Fitting an antibody to the helices and terminal strand of a bacterial regulator

A site built from helices and an exposed strand poses a mixed chemical problem. Its hydrophobic side chains favor burial, while its backbone groups and charged residues need polar partners to replace the water that a binder displaces. The target here was a predicted bacterial transcriptional regulator, possibly a single domain of it, and the binder was an antibody Fv. No assay was run: every structure and outcome was computed.

Target sequence: MAIKRVVAWQIAQEMKAQHLSKTALAQKMHTSRAALNRLLDETDTSLTLTTLTSAAKALGKNLRIELA

Starting antibody: VH: QVQLVQSGAEVKKPGSSVKVSCKASGGSISDYLISWVRQAPGQGLEWMGWILPILGITNYAQKFQGRVIITADESSNTAYMELNSLKSEDTAVYYCAKSDISQKGDFTIRLNLALDIWGQGTMVTVSS VL: DIVLTQTPLSLPVSLGDQASISCRSSQSLVGSNGNTLLHWYLQKPGQSPKLLIYKVSNRFSGVPDRFSGSGSGTDFTLKISRVEAEDLGVYFCSQVGSDFRVTFGAGTKLELK

Predicted starting complex, target first:
């Protein structure tokens, strides 16, 4: 589950950088604050791709791929 | 230690379909890129496509576009490859293989497609 | 599509020989960020392929240091400094194009004289 946790950590850091509350981000995502809390809880193993993608998009970020 | 275990050998008739499974253990399939590679008897390796489960995206070799469907199921930690409209020239061993993906805190997933762990292979024989 | 041409197709050796296998691409493999995603695999008889070298010259974990990879652009080489019996089999190179698609060379069979 390591890559999902890294993405979740990035979402939390970007929220801090943009000064967005959990409530404001959940509203942008059209989801509950409870769902967002589960995403951001690093001990939670129930992370979903849908929630991760939606959170990144709401922060104005796109998950991208590149060759390295 | 990550392992990939594939479903058993299959004998198919021309025109039918086959779906081969690839179950991961010792790691989560969402942490990998999963590729499918086949090898006809006595021949070299032929890349068919890959899936990146964390983004739900696939990429297929042009030769197989329209005939191959690669999927992943996180709940069972299993990837699948389905090949349709089988012909005798599709007789081969089908491998799944993984490569690692990396993330450096910039919302970008980096791929190198180095296939470091391979399944044991699944023989698919297509004959009338 | 990028074509990888391996030479020779068959390489007879005696144990203890140095072996050299070539992989040439139809186009430069240097990516926009300067990386080159050329990899080498060994398939021993009756086994799945195994990764040996990734990104031209990096030995994968557990691969003996008698294996080395080199090259740039279109011309790449795998060298084995002293061939051992466990090294016999078919060697494949692979590349990843800017379209994220993979191709393999046709293989080089390393076999005893």
């Amino acid at each position: 589950m390591a890559i999902k946790r890294v993405v979740a950590w990035q979402i939390a850091q970007e929220m801090k950088a943009q000064h967005l509350s959990k409530t404001a981000l959940a509203q942008k995502m059209h989801t509950s604050r409870a769902a967002l809390n589960r995403l951001l809880d690093e001990t939670d193993t129930s992370l979903t791709l849908t929630t991760l993608t939606s959170a990144a998009k709401a922060l104005g970020k796109n998950l991208r791929i590149e060759l390295a | 230690q990550v392992q990939l275990v594939q479903s058993g050998a299959e004998v198919k008739k021309p025109g039918s379909s086959v779906k081969v499974s690839c179950k991961a253990s010792g790691g989560s399939i969402s942490d990998y890129l999963i590729s499918w590679v086949r090898q006809a008897p006595g021949q070299g390796l032929e890349w068919m496509g890959w899936i990146l489960p964390i983004l739900g995206i696939t990429n297929y070799a042009q030769k197989f576009q329209g005939r191959v469907i690669i999927t992943a199921d996180e709940s069972s930690n299993t990837a699948y490859m389905e090949l349709n409209s089988l012909k005798s020239e599709d007789t081969a061993v089908y491998y799944c293989a993984k490569s690692d993906i990396s993330q450096k805190g910039d919302f970008t997933i980096r791929l190198n497609l180095a296939l470091d762990i391979w399944g044991q292979g699944t023989m698919v024989t297509v004959s009338s | 599509d990028i074509v990888l041409t391996q030479t020779p197709l068959s390489l007879p050796v005696s144990l203890g020989d140095q072996a050299s296998i070539s992989c040439r691409s139809s186009q430069s493999l240097v990516g926009s960020n300067g990386n080159t995603l050329l990899h080498w695999y060994l398939q021993k008889p009756g086994q799945s392929p195994k990764l040996l070298i990734y990104k031209v010259s990096n030995r994968f974990s557990g691969v003996p240091d008698r294996f080395s990879g080199s090259g740039s652009g279109t011309d790449f080489t795998l060298k084995i400094s002293r061939v051992e019996a466990e090294d016999l089999g078919v060697y494949f190179c692979s590349q990843v194009g800017s379209d994220f698609r993979v191709t393999f060379g046709a293989g080089t069979k390393l076999e005893l004289k």

Numbering is sequential along each chain rather than by an antibody scheme. Binder residues are marked HC (heavy chain) or LC (light chain), and unmarked residues belong to the target.

In the starting model, CDR-H3 lay alongside the target's final strand, with HC F107, HC I109 and HC L111 hydrogen bonded backbone to backbone with R64, E66 and A68. CDR-H1 and CDR-H2 met the region around I3, and the LC gathered around L67 and A68. This antibody served as the first lead.

Design 1. The variant with L to F at HC position 111, in CDR-H3, was predicted to be about as able to bind the target as the current lead. Leucine had rested against I65, and the larger ring also reached L67, with the backbone bonds to E66 and A68 intact. Contacts lost elsewhere, HC D31 against I3 and LC N35 against A68, may have offset that gain. The mutation was not kept.

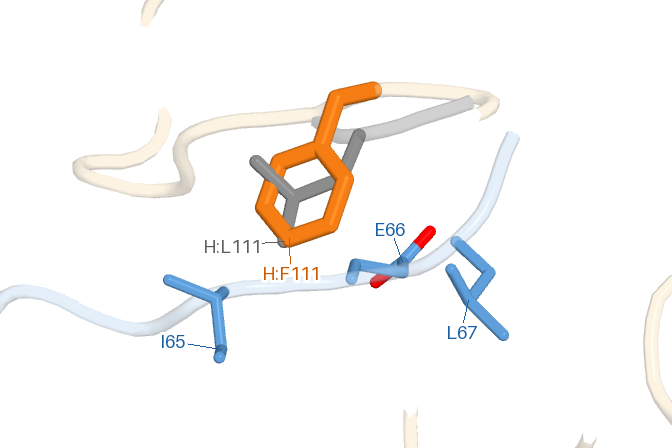
L to F at HC position 111 beside I65, E66 and L67, with the old side chain gray, the new one orange and target residues blue. Each close-up shows one of several predicted models, with close polar atoms joined by dashes; the discussion ignores those that don't recur across predictions.

Design 2. With G to N at HC position 56, R to K at HC position 110 and L to V at HC position 111, predicted binding held steady. In CDR-H2, HC N56 lost glycine's faint contact with L49. HC K110 stayed against A68 but lacked arginine's salt bridge to E66, and the shorter HC V111 kept its backbone bonds but no longer reached I65. New contacts from HC W50 to I65 and HC L55 to R64 possibly compensated. The current lead stayed.

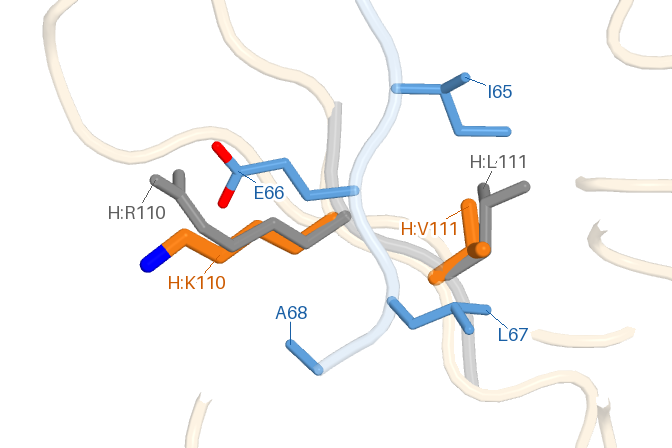
L to V at HC position 111 and R to K at HC position 110, with I65, E66, L67 and A68.

Design 3. L to Y at LC position 37, in CDR-L1, was roughly equivalent to the current lead in computed binding. Leucine had touched only L67, whereas tyrosine lay against L67 and A68 and hydrogen bonded to the backbone of both. However, LC N35 and LC K55 lost their hold on A68, suggesting an exchange of partners with little net gain. The mutation was set aside.

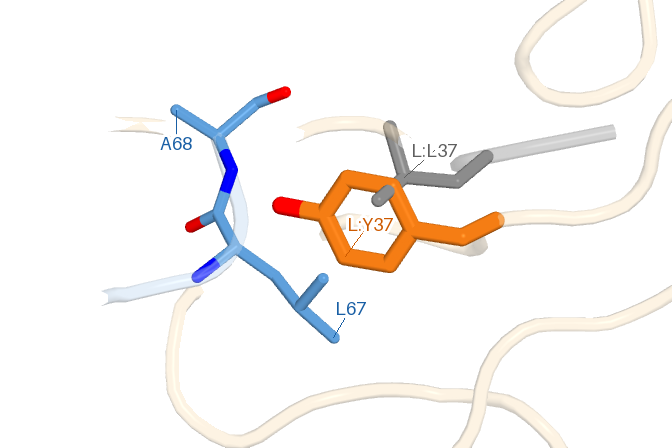
L to Y at LC position 37, next to L67 and A68.

Design 4. For G to V at LC position 97, in CDR-L3, the prediction was that binding held. Valine, like glycine, only grazed L67, so the added hydrocarbon apparently found little to bury. Other contacts shifted, with HC L55 replacing HC I54 against L49, but the current lead was unchanged.

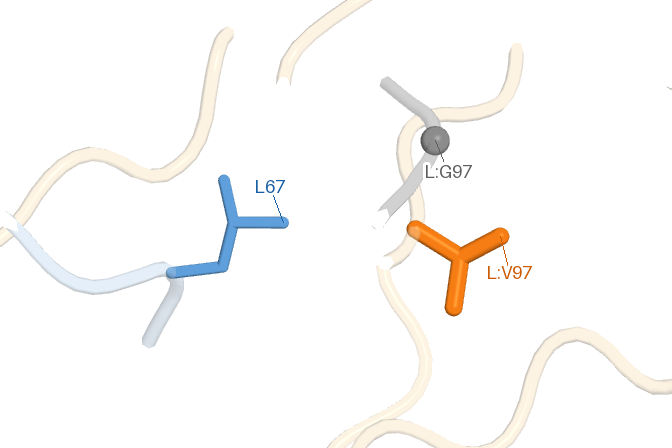
G to V at LC position 97, shown with L67.

Design 5. T to D at HC position 108, in CDR-H3, was expected to leave the antibody less able to bind. Threonine had hydrogen bonded to R64 and leaned on E66. The variant could not be placed reliably on the target, so any explanation is tentative. Aspartate might pair with R64, but it would also bring negative charge close to E66 and is less suited to a strand than threonine. It was dropped.

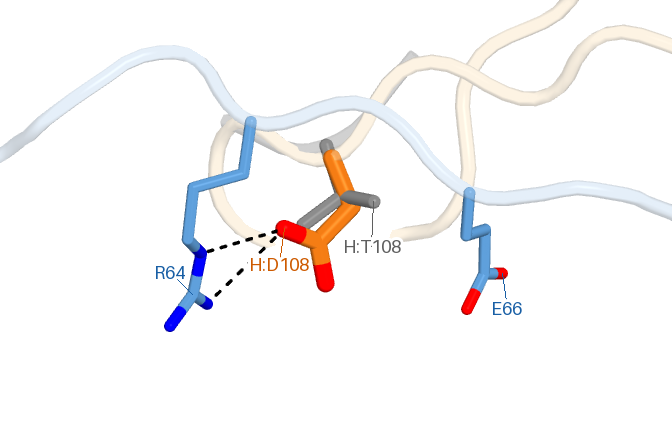
T to D at HC position 108, with R64 and E66.

Design 6. With F to R at LC position 100, in CDR-L3, modelled binding stayed level. The ring had covered I65, E66 and L67. Arginine still lay against I65 and L67 and added a hydrogen bond to the I65 backbone, while HC L52 and HC L55 also met I65. Its long aliphatic stem plausibly stood in for part of the ring. The mutation was not adopted.

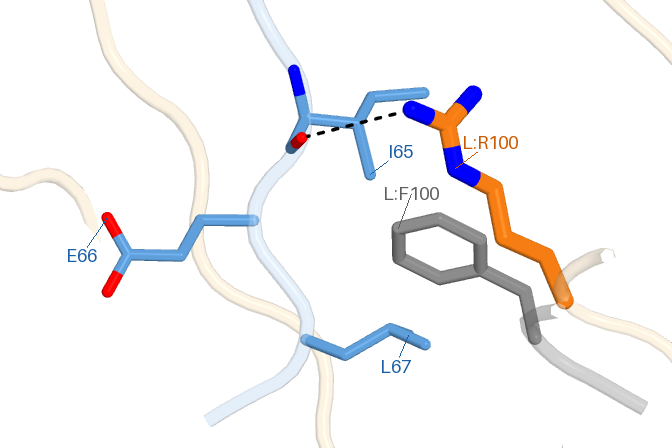
F to R at LC position 100, alongside I65, E66 and L67.

Design 7. Tried alone, R to K at HC position 110 about matched the current lead in predicted binding. As in design 2, lysine kept contact with A68 but gave up both the packing and the salt bridge with E66. That ion pair therefore seemed dispensable, perhaps because exposed charges are already well satisfied by water. Arginine remained.

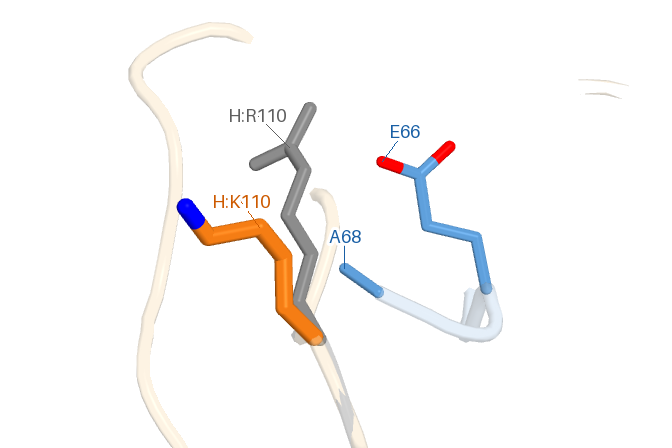
R to K at HC position 110, near E66 and A68.

Design 8. For Q to F at HC position 103, K to H at HC position 104 and L to Y at LC position 37, the computed consequence was a large improvement in binding. In CDR-H3, glutamine had touched I3 and V6 and hydrogen bonded to Q10. Phenylalanine instead settled against V6, V7, Q10 and L52, a largely nonpolar helical surface suited to a ring, and HC F107 also reached L52. HC position 104 had no lasting target contact before or after. LC Y37 covered L67 and A68 and bonded to the L67 backbone. Burial of HC F103 was a plausible cause, since the tyrosine alone had been neutral, but neither HC mutation was tested separately. All three were carried forward as the current lead.

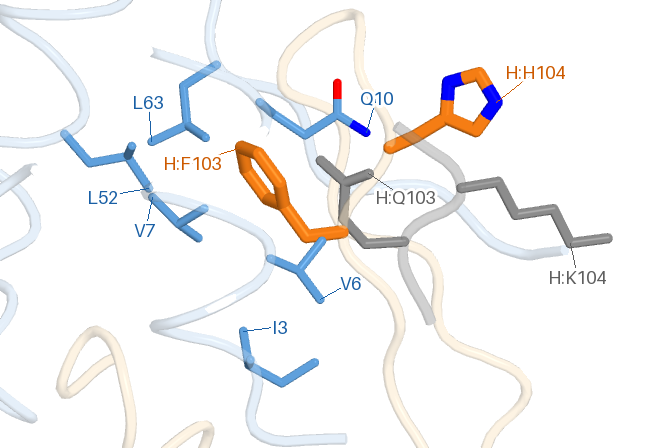
Q to F at HC position 103 and K to H at HC position 104, with I3, V6, V7, Q10, L52 and L63.

Design 9. The variant with G to L at HC position 105, T to W at HC position 108 and R to N at HC position 110 was predicted to be far less able to bind. In the current lead, HC G105 skimmed Q10, HC T108 touched E66, and HC R110 met E66 and A68. No trustworthy complex emerged for the variant. Losing glycine's flexibility or adding tryptophan's bulk could have distorted CDR-H3, but the effects could not be separated. All were discarded.

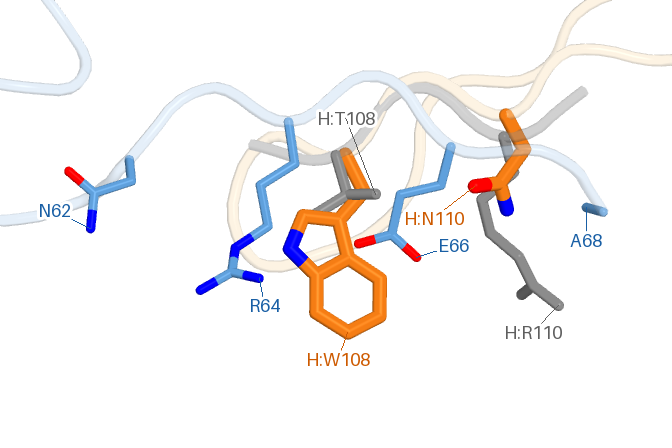
T to W at HC position 108 and R to N at HC position 110, with N62, R64, E66 and A68.

Design 10. With D to M at HC position 31, I to Q at HC position 109 and L to K at HC position 111, predicted binding weakened sharply. HC D31, in CDR-H1, had hydrogen bonded to the I3 backbone, while HC I109 and HC L111 had paired with the strand and rested on L63 and I65, respectively. The variant's placement was uncertain. Polar side chains facing that hydrophobic surface may have been costly, as may the removal of aspartate's hydrogen bond acceptor. None was retained.

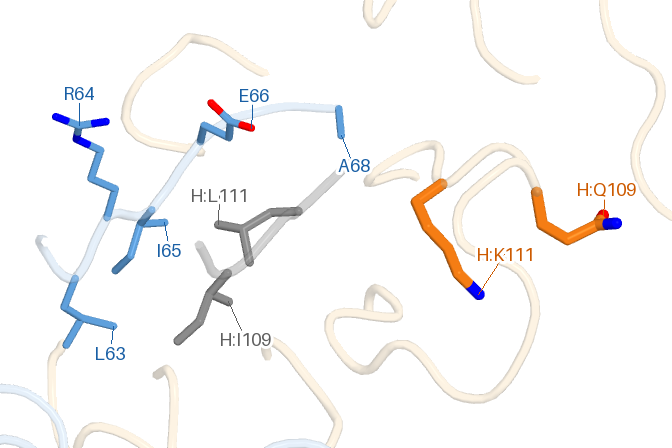
L to K at HC position 111 and I to Q at HC position 109, laid onto the earlier design's pose beside L63, R64, I65, E66 and A68.

Design 11. F to V at LC position 100 was about equal to the current lead in modelled binding. The ring's contacts with I65, E66 and L67 shrank to a slight touch on L67, while HC L55 gained contact with L52. Together with design 6, this suggested that the position contributed less than its contacts implied. Phenylalanine stayed.

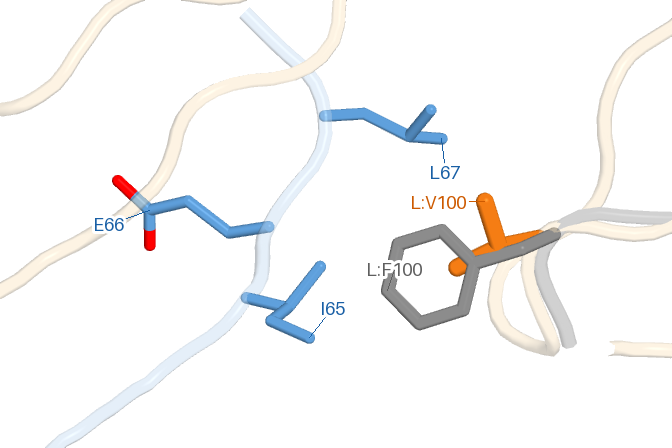
F to V at LC position 100, with I65, E66 and L67.

Design 12. For L to F at HC position 111, now made in the lead from design 8, the prediction was improved binding. The ring again extended leucine's contact with I65 to include L67 and preserved the backbone bonds. This time HC I57 and HC T108 also closed onto I65. Since the same mutation was neutral in design 1, its benefit apparently depended on the surrounding interface. This became the current lead.

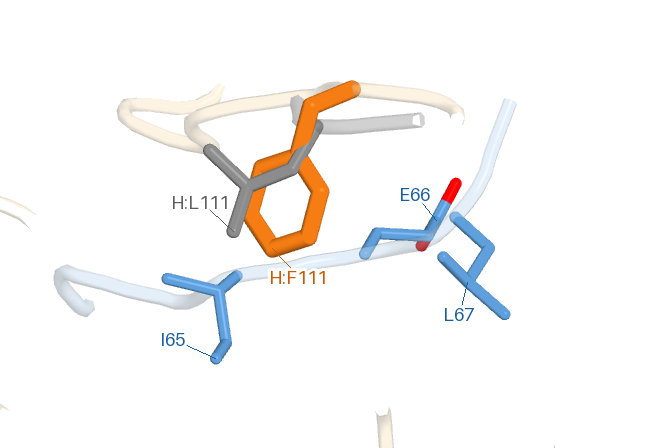
L to F at HC position 111, against I65, E66 and L67.

Design 13. The variant with F to V at HC position 111 was computed to be less able to bind. Valine retained the backbone bonds to E66 and A68 but reached neither I65 nor L67, and HC I57 and HC T108 also left I65. Valine had been tolerated in design 2, but there it replaced leucine amid other mutations. Here it probably undid the packing organized around the ring, so phenylalanine was kept.

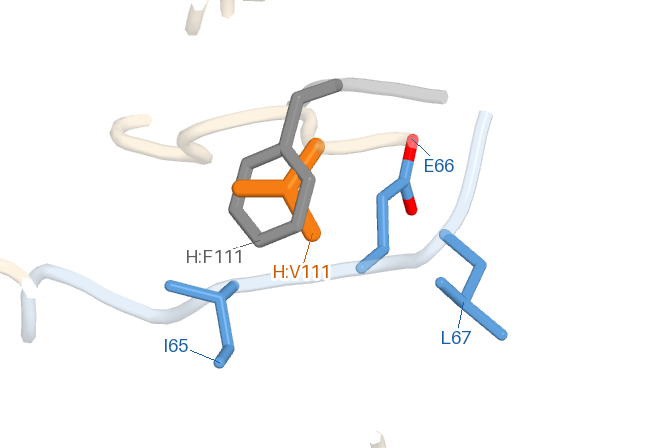
F to V at HC position 111, beside I65, E66 and L67.

Design 14. With S to T at HC position 30, D to L at HC position 31 and Y to T at LC position 37, expected binding fell steeply. HC T30 lost serine's marginal contact with I3, and HC L31 still touched I3 but its side chain could not hydrogen bond to the backbone. LC T37 hardly reached L67, giving up tyrosine's packing and hydrogen bonds with L67 and A68. A new salt bridge from HC D106 to K61 did not compensate. Both ends of the site may have loosened, though no single mutation could be blamed. The current lead stood.

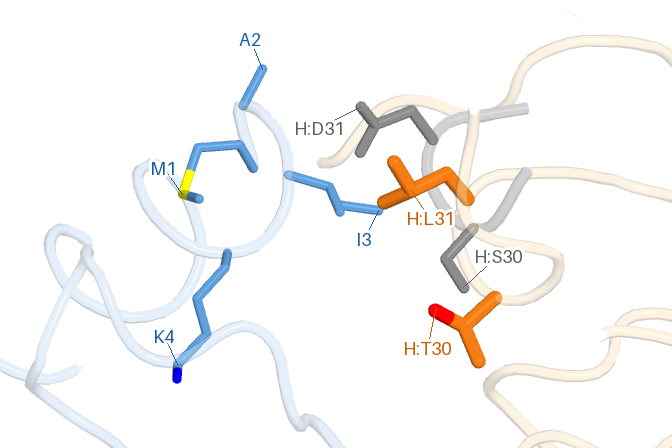
D to L at HC position 31 and S to T at HC position 30, with M1, A2, I3 and K4.

Design 15. I to L at HC position 54, in CDR-H2, gave stronger predicted binding than the current lead. Leucine kept isoleucine's contacts with I3 and L47 and added K4, while HC F107 shifted from L63 to L52. The two residues are isomers, so the gain probably came from shape, with branching farther from the backbone fitting this spot better. The variant became the current lead.

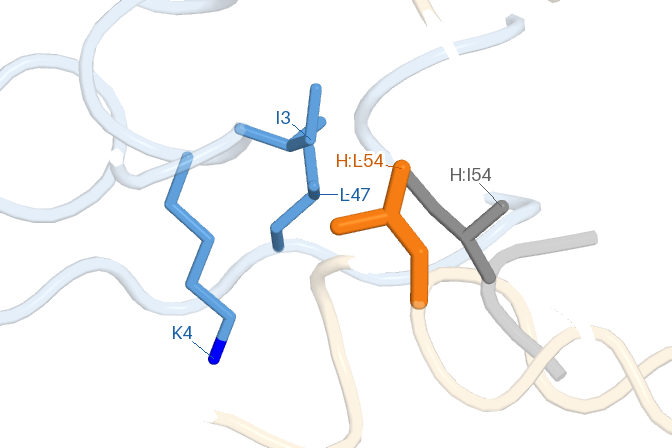
I to L at HC position 54, among I3, K4 and L47.

Design 16. For Y to W at LC position 37, modelled binding held about level. Tryptophan still covered L67 and A68 but lost tyrosine's hydrogen bonds to their backbone. Those bonds thus appeared unnecessary when a larger ring supplied the packing. Tyrosine was retained.

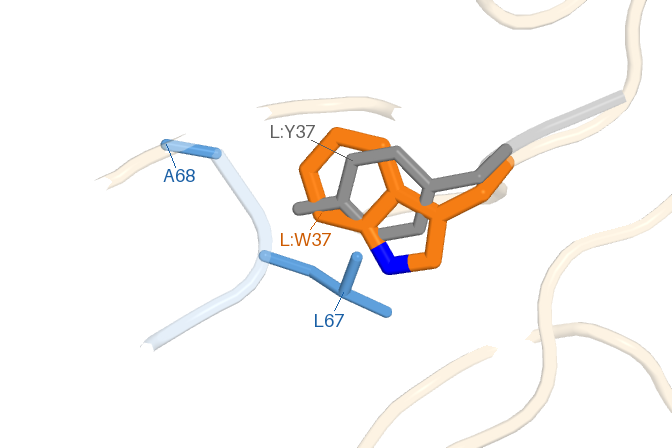
Y to W at LC position 37, next to L67 and A68.

The best antibody overall was design 15, which carried HC L54, HC F103, HC H104, HC F111 and LC Y37. It was predicted to bind far better than the starting antibody, and its interface was modelled with confidence.

Final antibody: VH: QVQLVQSGAEVKKPGSSVKVSCKASGGSISDYLISWVRQAPGQGLEWMGWILPLLGITNYAQKFQGRVIITADESSNTAYMELNSLKSEDTAVYYCAKSDISFHGDFTIRFNLALDIWGQGTMVTVSS VL: DIVLTQTPLSLPVSLGDQASISCRSSQSLVGSNGNTYLHWYLQKPGQSPKLLIYKVSNRFSGVPDRFSGSGSGTDFTLKISRVEAEDLGVYFCSQVGSDFRVTFGAGTKLELK

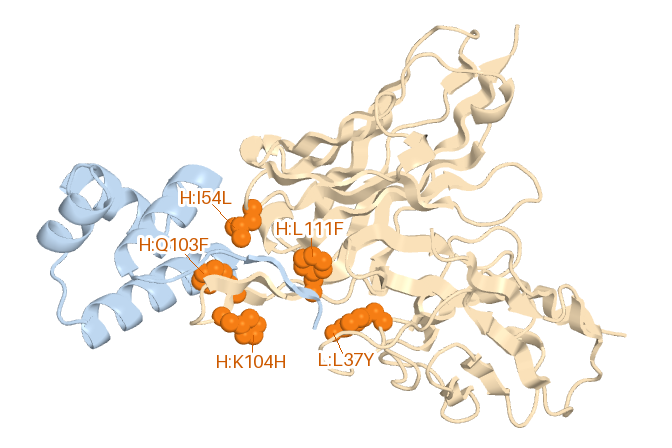
The whole final complex, with the target pale blue, the binder pale orange and side chains that differ from the start as orange spheres.

For this target, the predictions favored a CDR-H3 that paired its backbone with R64, E66 and A68 and placed hydrophobic side chains on the neighboring surface. The clearest preferences were phenylalanine at HC position 111, spanning I65 and L67 once the other mutations were present, and leucine at HC position 54, against I3, K4 and L47. HC F103 over V6, V7 and L52 was favored as part of a combination, and HC F107 covered I11, L52, A56 and L59, though it was never varied.

At the edges, the models supported keeping HC D31 at the I3 backbone and a sizeable side chain, such as tyrosine or tryptophan, at LC position 37. LC position 100 was permissive, and the salt bridge from HC position 110 was expendable. The predictions argued against aspartate at HC position 108 and against shrinking HC F111. Less certainly, because these mutations came in groups, they also disfavored added bulk at HC positions 105 and 108 and polar side chains at HC positions 109 and 111.